# An antibody against an Xcc1710-like domain, one side chain at a time

The surface covered by this antibody combined a helix, neighboring strands and loops near the target's N-terminus, with hydrophobic side chains scattered among polar and charged ones. The target was a bacterial Xcc1710-like domain-containing protein, and the binder was an Fv, a pair of heavy-chain and light-chain variable domains. All structures and binding effects described here were computed, and none was checked by experiment.

Target sequence: MRFTLEGDANRYLITRYGPGWINVNEREFHQSLLVSPEKIIADWPPQSLADCTESHFAAIAVLEPEIVLLGTGTRQQFPHPRLLRPLISQGIGVETMDTAAACRTYNIVMLENRRVVAALMMIGA

Starting design: VH: QVQLQQSGPRLVRPSQTLSLTCAISGDSITNRSHSWSWIRQSPSRGLEWLGRTLYYASWLNDYAVSVKSRITVNPDTSRNQFTLQLNSVTPEDTALYYCARENVDPEEVEGPLLDYWGQGTLVTVSS VL: QSALTQPASVSGSPGQSITISCTGTSSNIGRNSLVNWYQQHPDKAPKVLLYEVSKRASGVSSRFSGSKSGNTASLTISGLQAEDQADYHCSSDVYFLYWVFGGGTKLTVL

Modelled complex:
Amino acid sequence: MRFTLEGDANRYLITRYGPGWINVNEREFHQSLLVSPEKIIADWPPQSLADCTESHFAAIAVLEPEIVLLGTGTRQQFPHPRLLRPLISQGIGVETMDTAAACRTYNIVMLENRRVVAALMMIGA
Amino acid sequence: QVQLQQSGPRLVRPSQTLSLTCAISGDSITNRSHSWSWIRQSPSRGLEWLGRTLYYASWLNDYAVSVKSRITVNPDTSRNQFTLQLNSVTPEDTALYYCARENVDPEEVEGPLLDYWGQGTLVTVSS
Amino acid sequence: QSALTQPASVSGSPGQSITISCTGTSSNIGRNSLVNWYQQHPDKAPKVLLYEVSKRASGVSSRFSGSKSGNTASLTISGLQAEDQADYHCSSDVYFLYWVFGGGTKLTVL
């Protein structure tokens, strides 16, 4: 008996990652990106948490997620709470983790049919 | 050093619940670099992954489609252990059951690895 | 049927080399998939032998090597020894969500 992922053809999955790259449905990305089940935004501007502004997080809120998985690169880093205001003020949950964990957690949460966005900065070399 | 020690009954009657415990030493069940799985082995199906629990801010579970309607994997942080419950068992559930750790630490591995296994518990489902 | 196909048995004489294959599909043994191999002696739990296609676990002899081409991974044991007699299992994760295993290969050392 073989197990197949529900919605493989209809939803974005993060299939693998490594230093400086993330694969989503066989497409390889080398810059920070937002991934949701329905949409990829490949030009999300911040390359690191230090580059983030409130407007970068406001852009995520437009996708109307229940939860944002923020992948901060090689190691978990903690954003200043002020940066998260555009999400928190709309009742959007934010979970911060290293990018590898965000990629794996995105797939789990997405398959539970929750509205999730992975906001991903690349793992460093 | 990490060790996984299994315990639980070895004989279960059909329609009852199979329940096993895996105690963890040398690691924490809430370690974000690790997930905690149950696998079983039988002559007819070989090794078969059943499900996992993991901690990312809250507890998450993933279950194999073949058992998802009957399985629960529960963490117990106070005892640093996790349990398998498989409801409504039949003789087809007779197998050698293992708990295992999944290592996902990006400093150690490029992808997930079942690196530590418990000693195994043979569970027979029979009248 | 197992999601990954392995030969049911392989045999060899001491000193020979043998290869065990593990064939899947692009979704479980694809271009970027990482394949693990486990050795299991009778009445023992599986033990990691190789991971990430070709990396040896701590304490594993260089006689064990791994490779992958297309949808097939291979485990090669050179200089076969009596203690290599065991069951060998391949496995892969499917997008970090679940594990698939081969049916296992019983290696007999004659």

Residues are numbered sequentially along each chain, without an antibody numbering scheme. Each variant was built on the running best and compared with it, and its substitutions were carried forward only if it took that place.

## Light-chain CDR3 and its neighbors

The first variant was light-chain F96R + L97F. F96 had rested against target T15, R16, Y17 and R104, while L97 had touched target L5, N107, I108 and L111. The pair was expected to reduce affinity greatly, and the antibody could not be placed reliably on the target. An arginine between two target arginines may have been repelled, and the phenylalanine may have crowded the helix, but the two effects could not be separated.

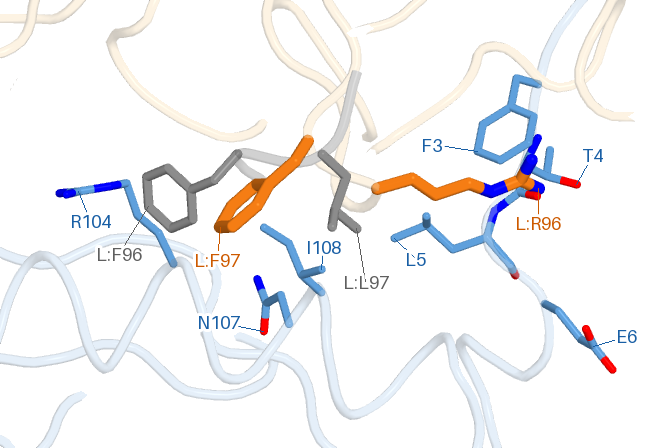
Light-chain F96R + L97F laid onto the earlier pose near target L5, R104, N107 and I108, with old side chains in gray, new ones in orange and target residues in blue. Each close-up shows one of several predicted models, with close polar atoms joined by dashes; a bond that most other predictions lack is treated as absent in the text.

Next came heavy-chain E107Q + light-chain Y98M. The glutamate had only grazed target R75, and the tyrosine had lain against target F3 and L5. This variant was inferior by the score. Light-chain M98 kept F3 but lost L5, and heavy-chain Q107 hydrogen-bonded to the backbone of target G124. The antibody shifted, giving heavy-chain P106 new packing while drawing light-chain F96 off target T15. The light-chain losses may have outweighed the gains.

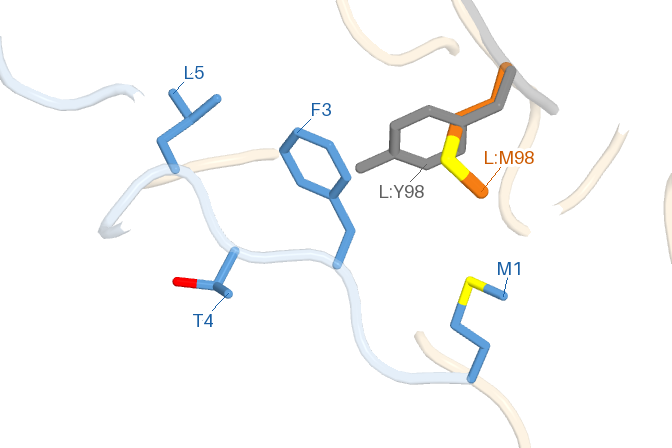
Light-chain Y98M beside target M1, F3, T4 and L5.

Heavy-chain R32I + light-chain N32Y altered both CDR1 loops. The arginine had brushed target Q76 and T96, and the asparagine had met target R16 through packing and a backbone hydrogen bond. Predicted affinity was essentially unchanged. The isoleucine made no lasting contact, whereas the tyrosine kept the R16 interactions and also reached target W21 and N23. Either both changes mattered little or their effects canceled.

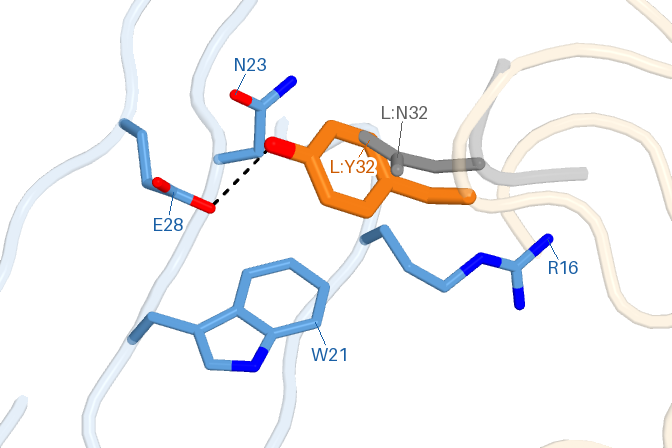
Light-chain N32Y with target R16, W21, N23 and E28.

In heavy-chain V104E + light-chain Y95Q, the valine being replaced had leaned on target R104. The tyrosine had covered target L5, L13 and T15 and made a backbone hydrogen bond to target N107. The combination was computed to be highly unfavorable, and no dependable binding pose emerged. Removing an aromatic ring from a largely hydrophobic patch was a plausible cause, though the glutamate could have contributed.

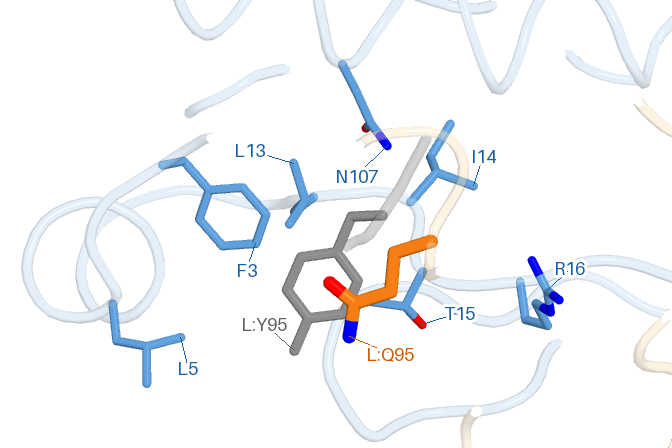
Light-chain Y95Q among target L5, L13, T15 and N107.

Light-chain F96W enlarged the ring that sat against target T15, R16, Y17 and R104. The result was expected to be a weaker binder. Tryptophan touched the same residues, and new packing appeared between heavy-chain P106 and target A100 and between light-chain V94 and target L5. The contacts therefore did not explain the decline, although the larger ring may have fitted less comfortably.

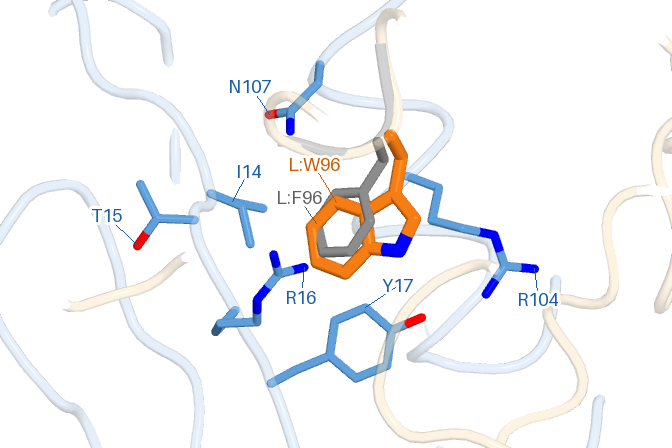
Light-chain F96W against target T15, R16, Y17 and R104.

Light-chain Y95Q + Y98F changed two tyrosines, the first lying on target L5, L13 and T15 and the second on target F3 and L5. By the score this variant was far inferior, and its placement on the target was uncertain. Y98F removed only a hydroxyl, so suspicion fell mainly on Y95Q, which had now accompanied a large decline with two different partners.

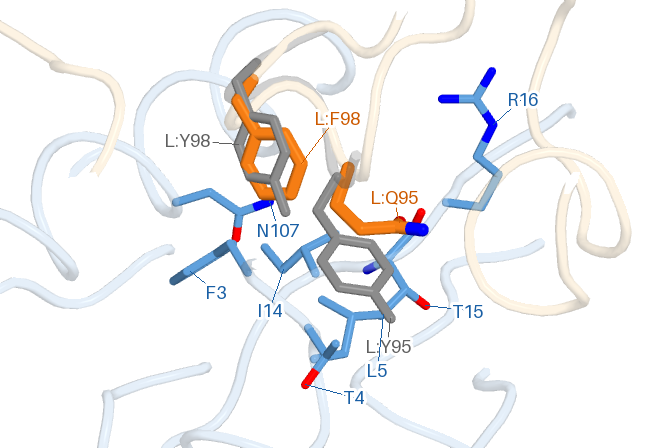
Light-chain Y95Q + Y98F near target F3, L5, T15 and N107.

Light-chain F96W + L97P revisited the phenylalanine between the target's strand and helix, along with the leucine on target L5, N107, I108 and L111. A large reduction in affinity was expected, and modeling gave no trustworthy complex. Since F96W alone had cost less, the proline appeared to add harm, probably by shortening the side chain's reach and constraining the loop's backbone.

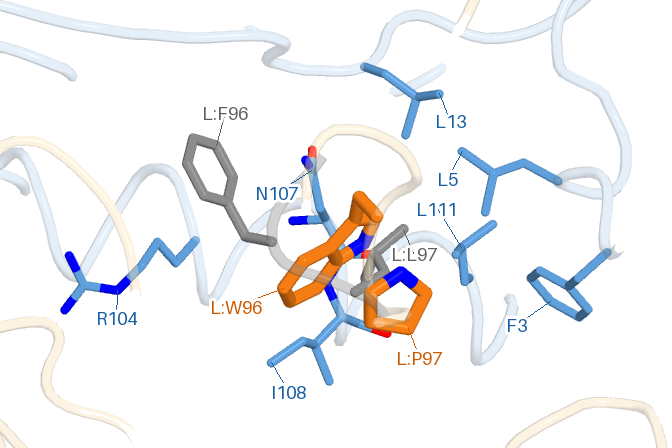
Light-chain F96W + L97P laid onto the earlier pose, with target L5, R104, N107, I108 and L111.

## Around the target helix and the CDR1 loops

Heavy-chain V104T put a hydroxyl on the side chain that touched target R104. It was computed to be about neutral, and valine stayed. Threonine preserved the packing and added a hydrogen bond to that arginine. The bond may only have repaid the cost of taking a hydroxyl out of water, a common trade at interfaces.

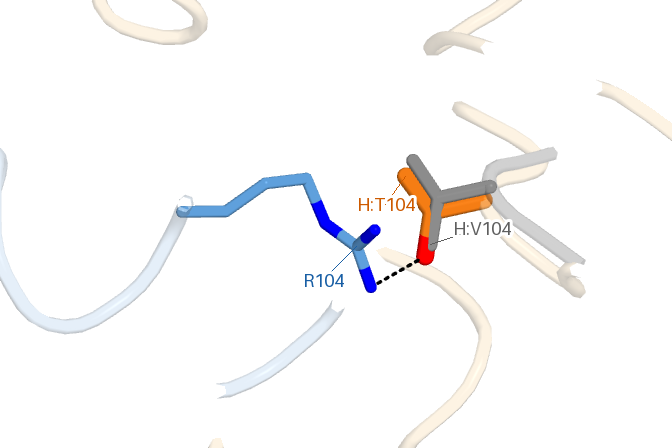
Heavy-chain V104T next to target R104.

Light-chain R31K exchanged one positive residue for another at a position with no persistent target contact. It was expected to enhance affinity, and this variant became the running best. The lysine made no steady contact either, so the interface offered no direct explanation.

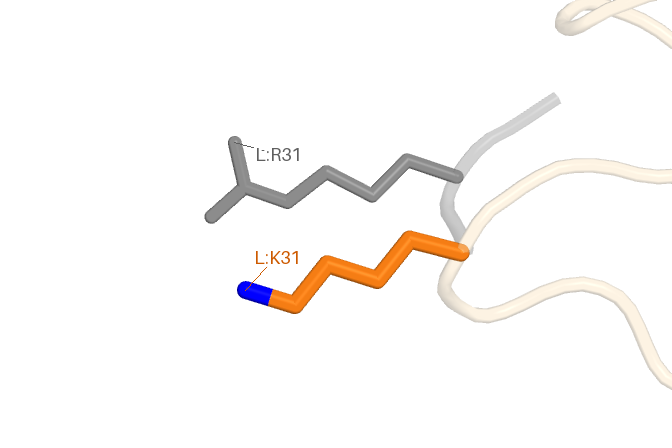
Light-chain R31K, with no target residue near enough to be drawn.

Heavy-chain L60E + light-chain Y95Q replaced a leucine resting on target I108 and the tyrosine over target L5, L13 and T15. This was expected to be a much weaker binder, and it lacked a credible pose. A charge beside an isoleucine was probably a poor match, but the outcome also resembled those of the earlier variants containing Y95Q.

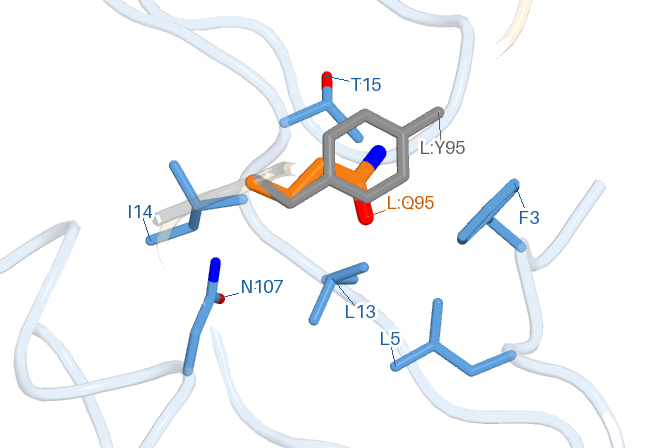
Light-chain Y95Q laid onto the earlier pose beside target L5, L13, T15 and N107.

Heavy-chain S35D introduced an acid where serine had made no regular contact with the target. The substitution was computed to be favorable and was carried forward. The aspartate only just reached target R104, although opposite charges can attract without close packing. Elsewhere, heavy-chain P106 settled on target A100 and I123 and heavy-chain E107 on target T74, while light-chain N32 lost a contact with target W21. Charge attraction and a better-seated heavy-chain CDR3 may both have helped.

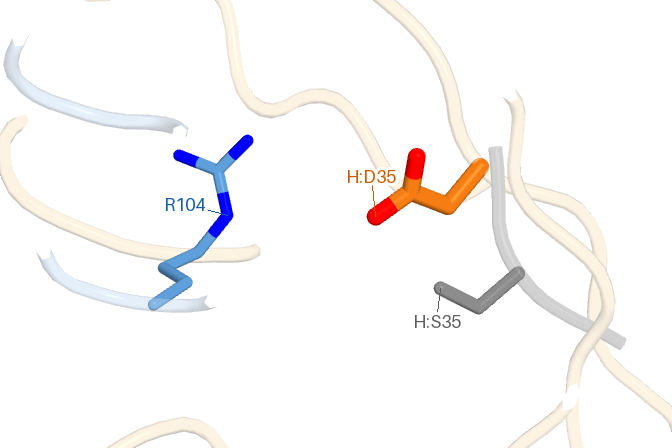
Heavy-chain S35D near target R104.

Light-chain L97I moved the branch point of a side chain that, in the running best, lay on target N107, I108 and L111. The variant was inferior by the score. Isoleucine picked up target L5 but gave up I108. Heavy-chain R32 also lost a hydrogen bond to target Q76, and heavy-chain P106 left target I123. The helix seemed to favor leucine's shape as well as its hydrophobicity.

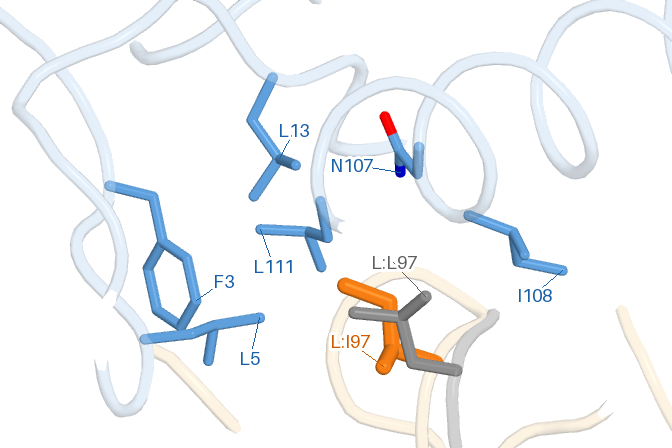
Light-chain L97I with target L5, N107, I108 and L111.

## The polar edges of the site

Light-chain I29L + N32D paired a position that had no stable target contact with the asparagine that touched target R16 and hydrogen-bonded to R16 and N23. The variant was expected to be a stronger binder and became the running best. D32 retained those bonds, added one to target T15, and packed more broadly across target T15, R16, N23 and E26. Heavy-chain P112 also met target R104. The richer polar network probably outweighed the nearby negative charge of E26, though a contribution from I29L could not be excluded.

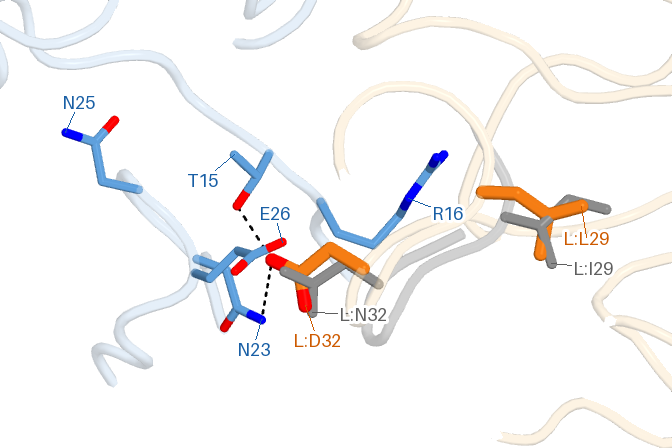
Light-chain I29L + N32D with target T15, R16, N23 and E26.

Heavy-chain E107L + L113P changed two CDR3 residues. E107 had touched target T74 and formed a salt bridge with target R75, while L113 had no consistent partner on the target. The pair was computed to be strongly unfavorable. The antibody changed position, with L107 moving onto target Y17, P19 and I123. Light-chain CDR1 gained bonds to target E26, but heavy-chain contacts with target Q76, A100 and I108 disappeared. The lost salt bridge, a loop distorted by proline, or both could have been responsible.

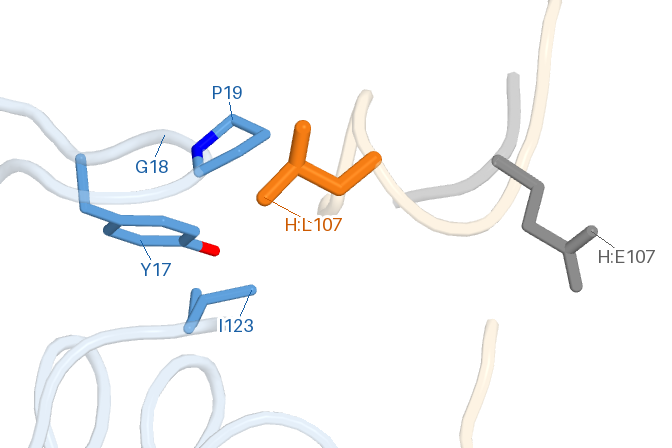
Heavy-chain E107L near target Y17, G18, P19 and I123, with the old binder laid onto the new pose.

Light-chain D32Y replaced the aspartate that hydrogen-bonded to target T15, R16 and N23. It was expected to reduce affinity. Tyrosine still lay against R16 and N23 but made none of those bonds. Heavy-chain Y56 gained target M97, while heavy-chain P112 lost target R104. Together with the earlier neutral variant carrying tyrosine here, this suggested that a compact hydrogen-bonding acid offered more than aromatic bulk.

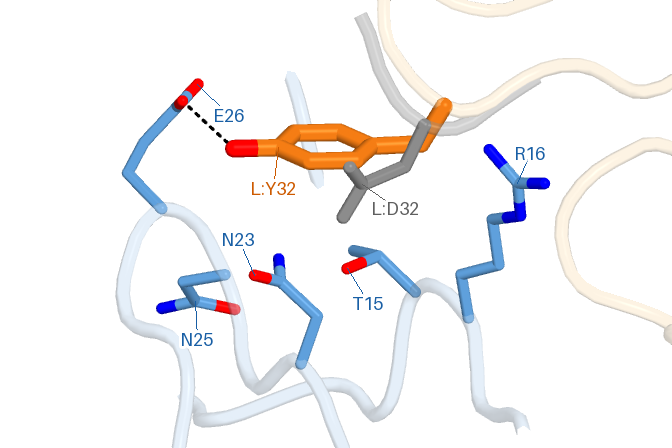
Light-chain D32Y beside target T15, R16, N23 and E26.

Heavy-chain A57H + light-chain V53N changed an alanine in glancing contact with target E95 and a valine with no sustained target contact. The variant was superior by the score, and both substitutions were kept. H57 hydrogen-bonded to target Q76, whereas N53 found no steady partner. Light-chain K31 also came to rest on target E26, and heavy-chain P112 left target R104. The histidine's bond was a plausible source of the gain, but neither substitution was tried alone.

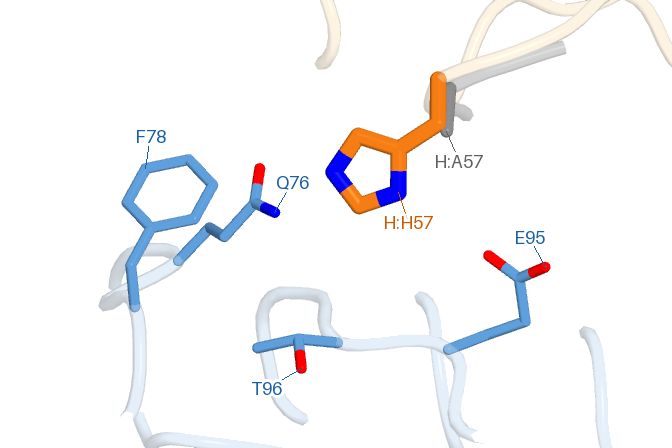
Heavy-chain A57H with target Q76, F78, E95 and T96.

## The whole interface

That variant was the best of the series. It carried heavy-chain S35D + A57H and light-chain I29L + R31K + N32D + V53N. It was expected to be a much stronger binder than the starting design, and its interface was modeled with confidence.

Final design: VH: QVQLQQSGPRLVRPSQTLSLTCAISGDSITNRSHDWSWIRQSPSRGLEWLGRTLYYHSWLNDYAVSVKSRITVNPDTSRNQFTLQLNSVTPEDTALYYCARENVDPEEVEGPLLDYWGQGTLVTVSS VL: QSALTQPASVSGSPGQSITISCTGTSSNLGKDSLVNWYQQHPDKAPKVLLYENSKRASGVSSRFSGSKSGNTASLTISGLQAEDQADYHCSSDVYFLYWVFGGGTKLTVL

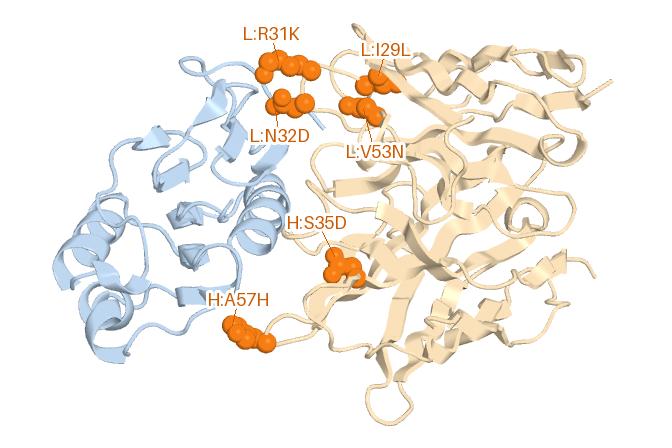
The final complex, with the target in pale blue, the binder in pale orange and side chains that differ from the start as orange spheres.

The predictions favored a closely fitted hydrophobic center in light-chain CDR3. In the final model, Y95 covered target F3, L13 and T15 and made a backbone hydrogen bond to target N107. F96 lay between the strand bearing target R16 and Y17 and the helix bearing target R104, and L97 rested on target N107, I108 and L111. Even tryptophan at light-chain 96 or isoleucine at 97 was unfavorable, and every combination containing glutamine at 95 fared very poorly.

Around that center, the favored design met target arginines with acids: heavy-chain D35 near R104, heavy-chain D105 and E107 with R75, and light-chain D93 with R16. It also supplied hydrogen bonds, from light-chain D32 to target T15 and N23, from heavy-chain R32 and H57 to target Q76, and from heavy-chain Y56 to target D98. Valine and threonine served about equally at heavy-chain 104.

Overall, the predictions favored keeping tyrosine, phenylalanine and leucine at light-chain 95 to 97, a small acid at light-chain 32, and acidic partners for the target's arginines. They argued against reshaping the central side chains and, on evidence from paired substitutions only, against placing charge in that center or introducing proline at light-chain 97 or heavy-chain 113.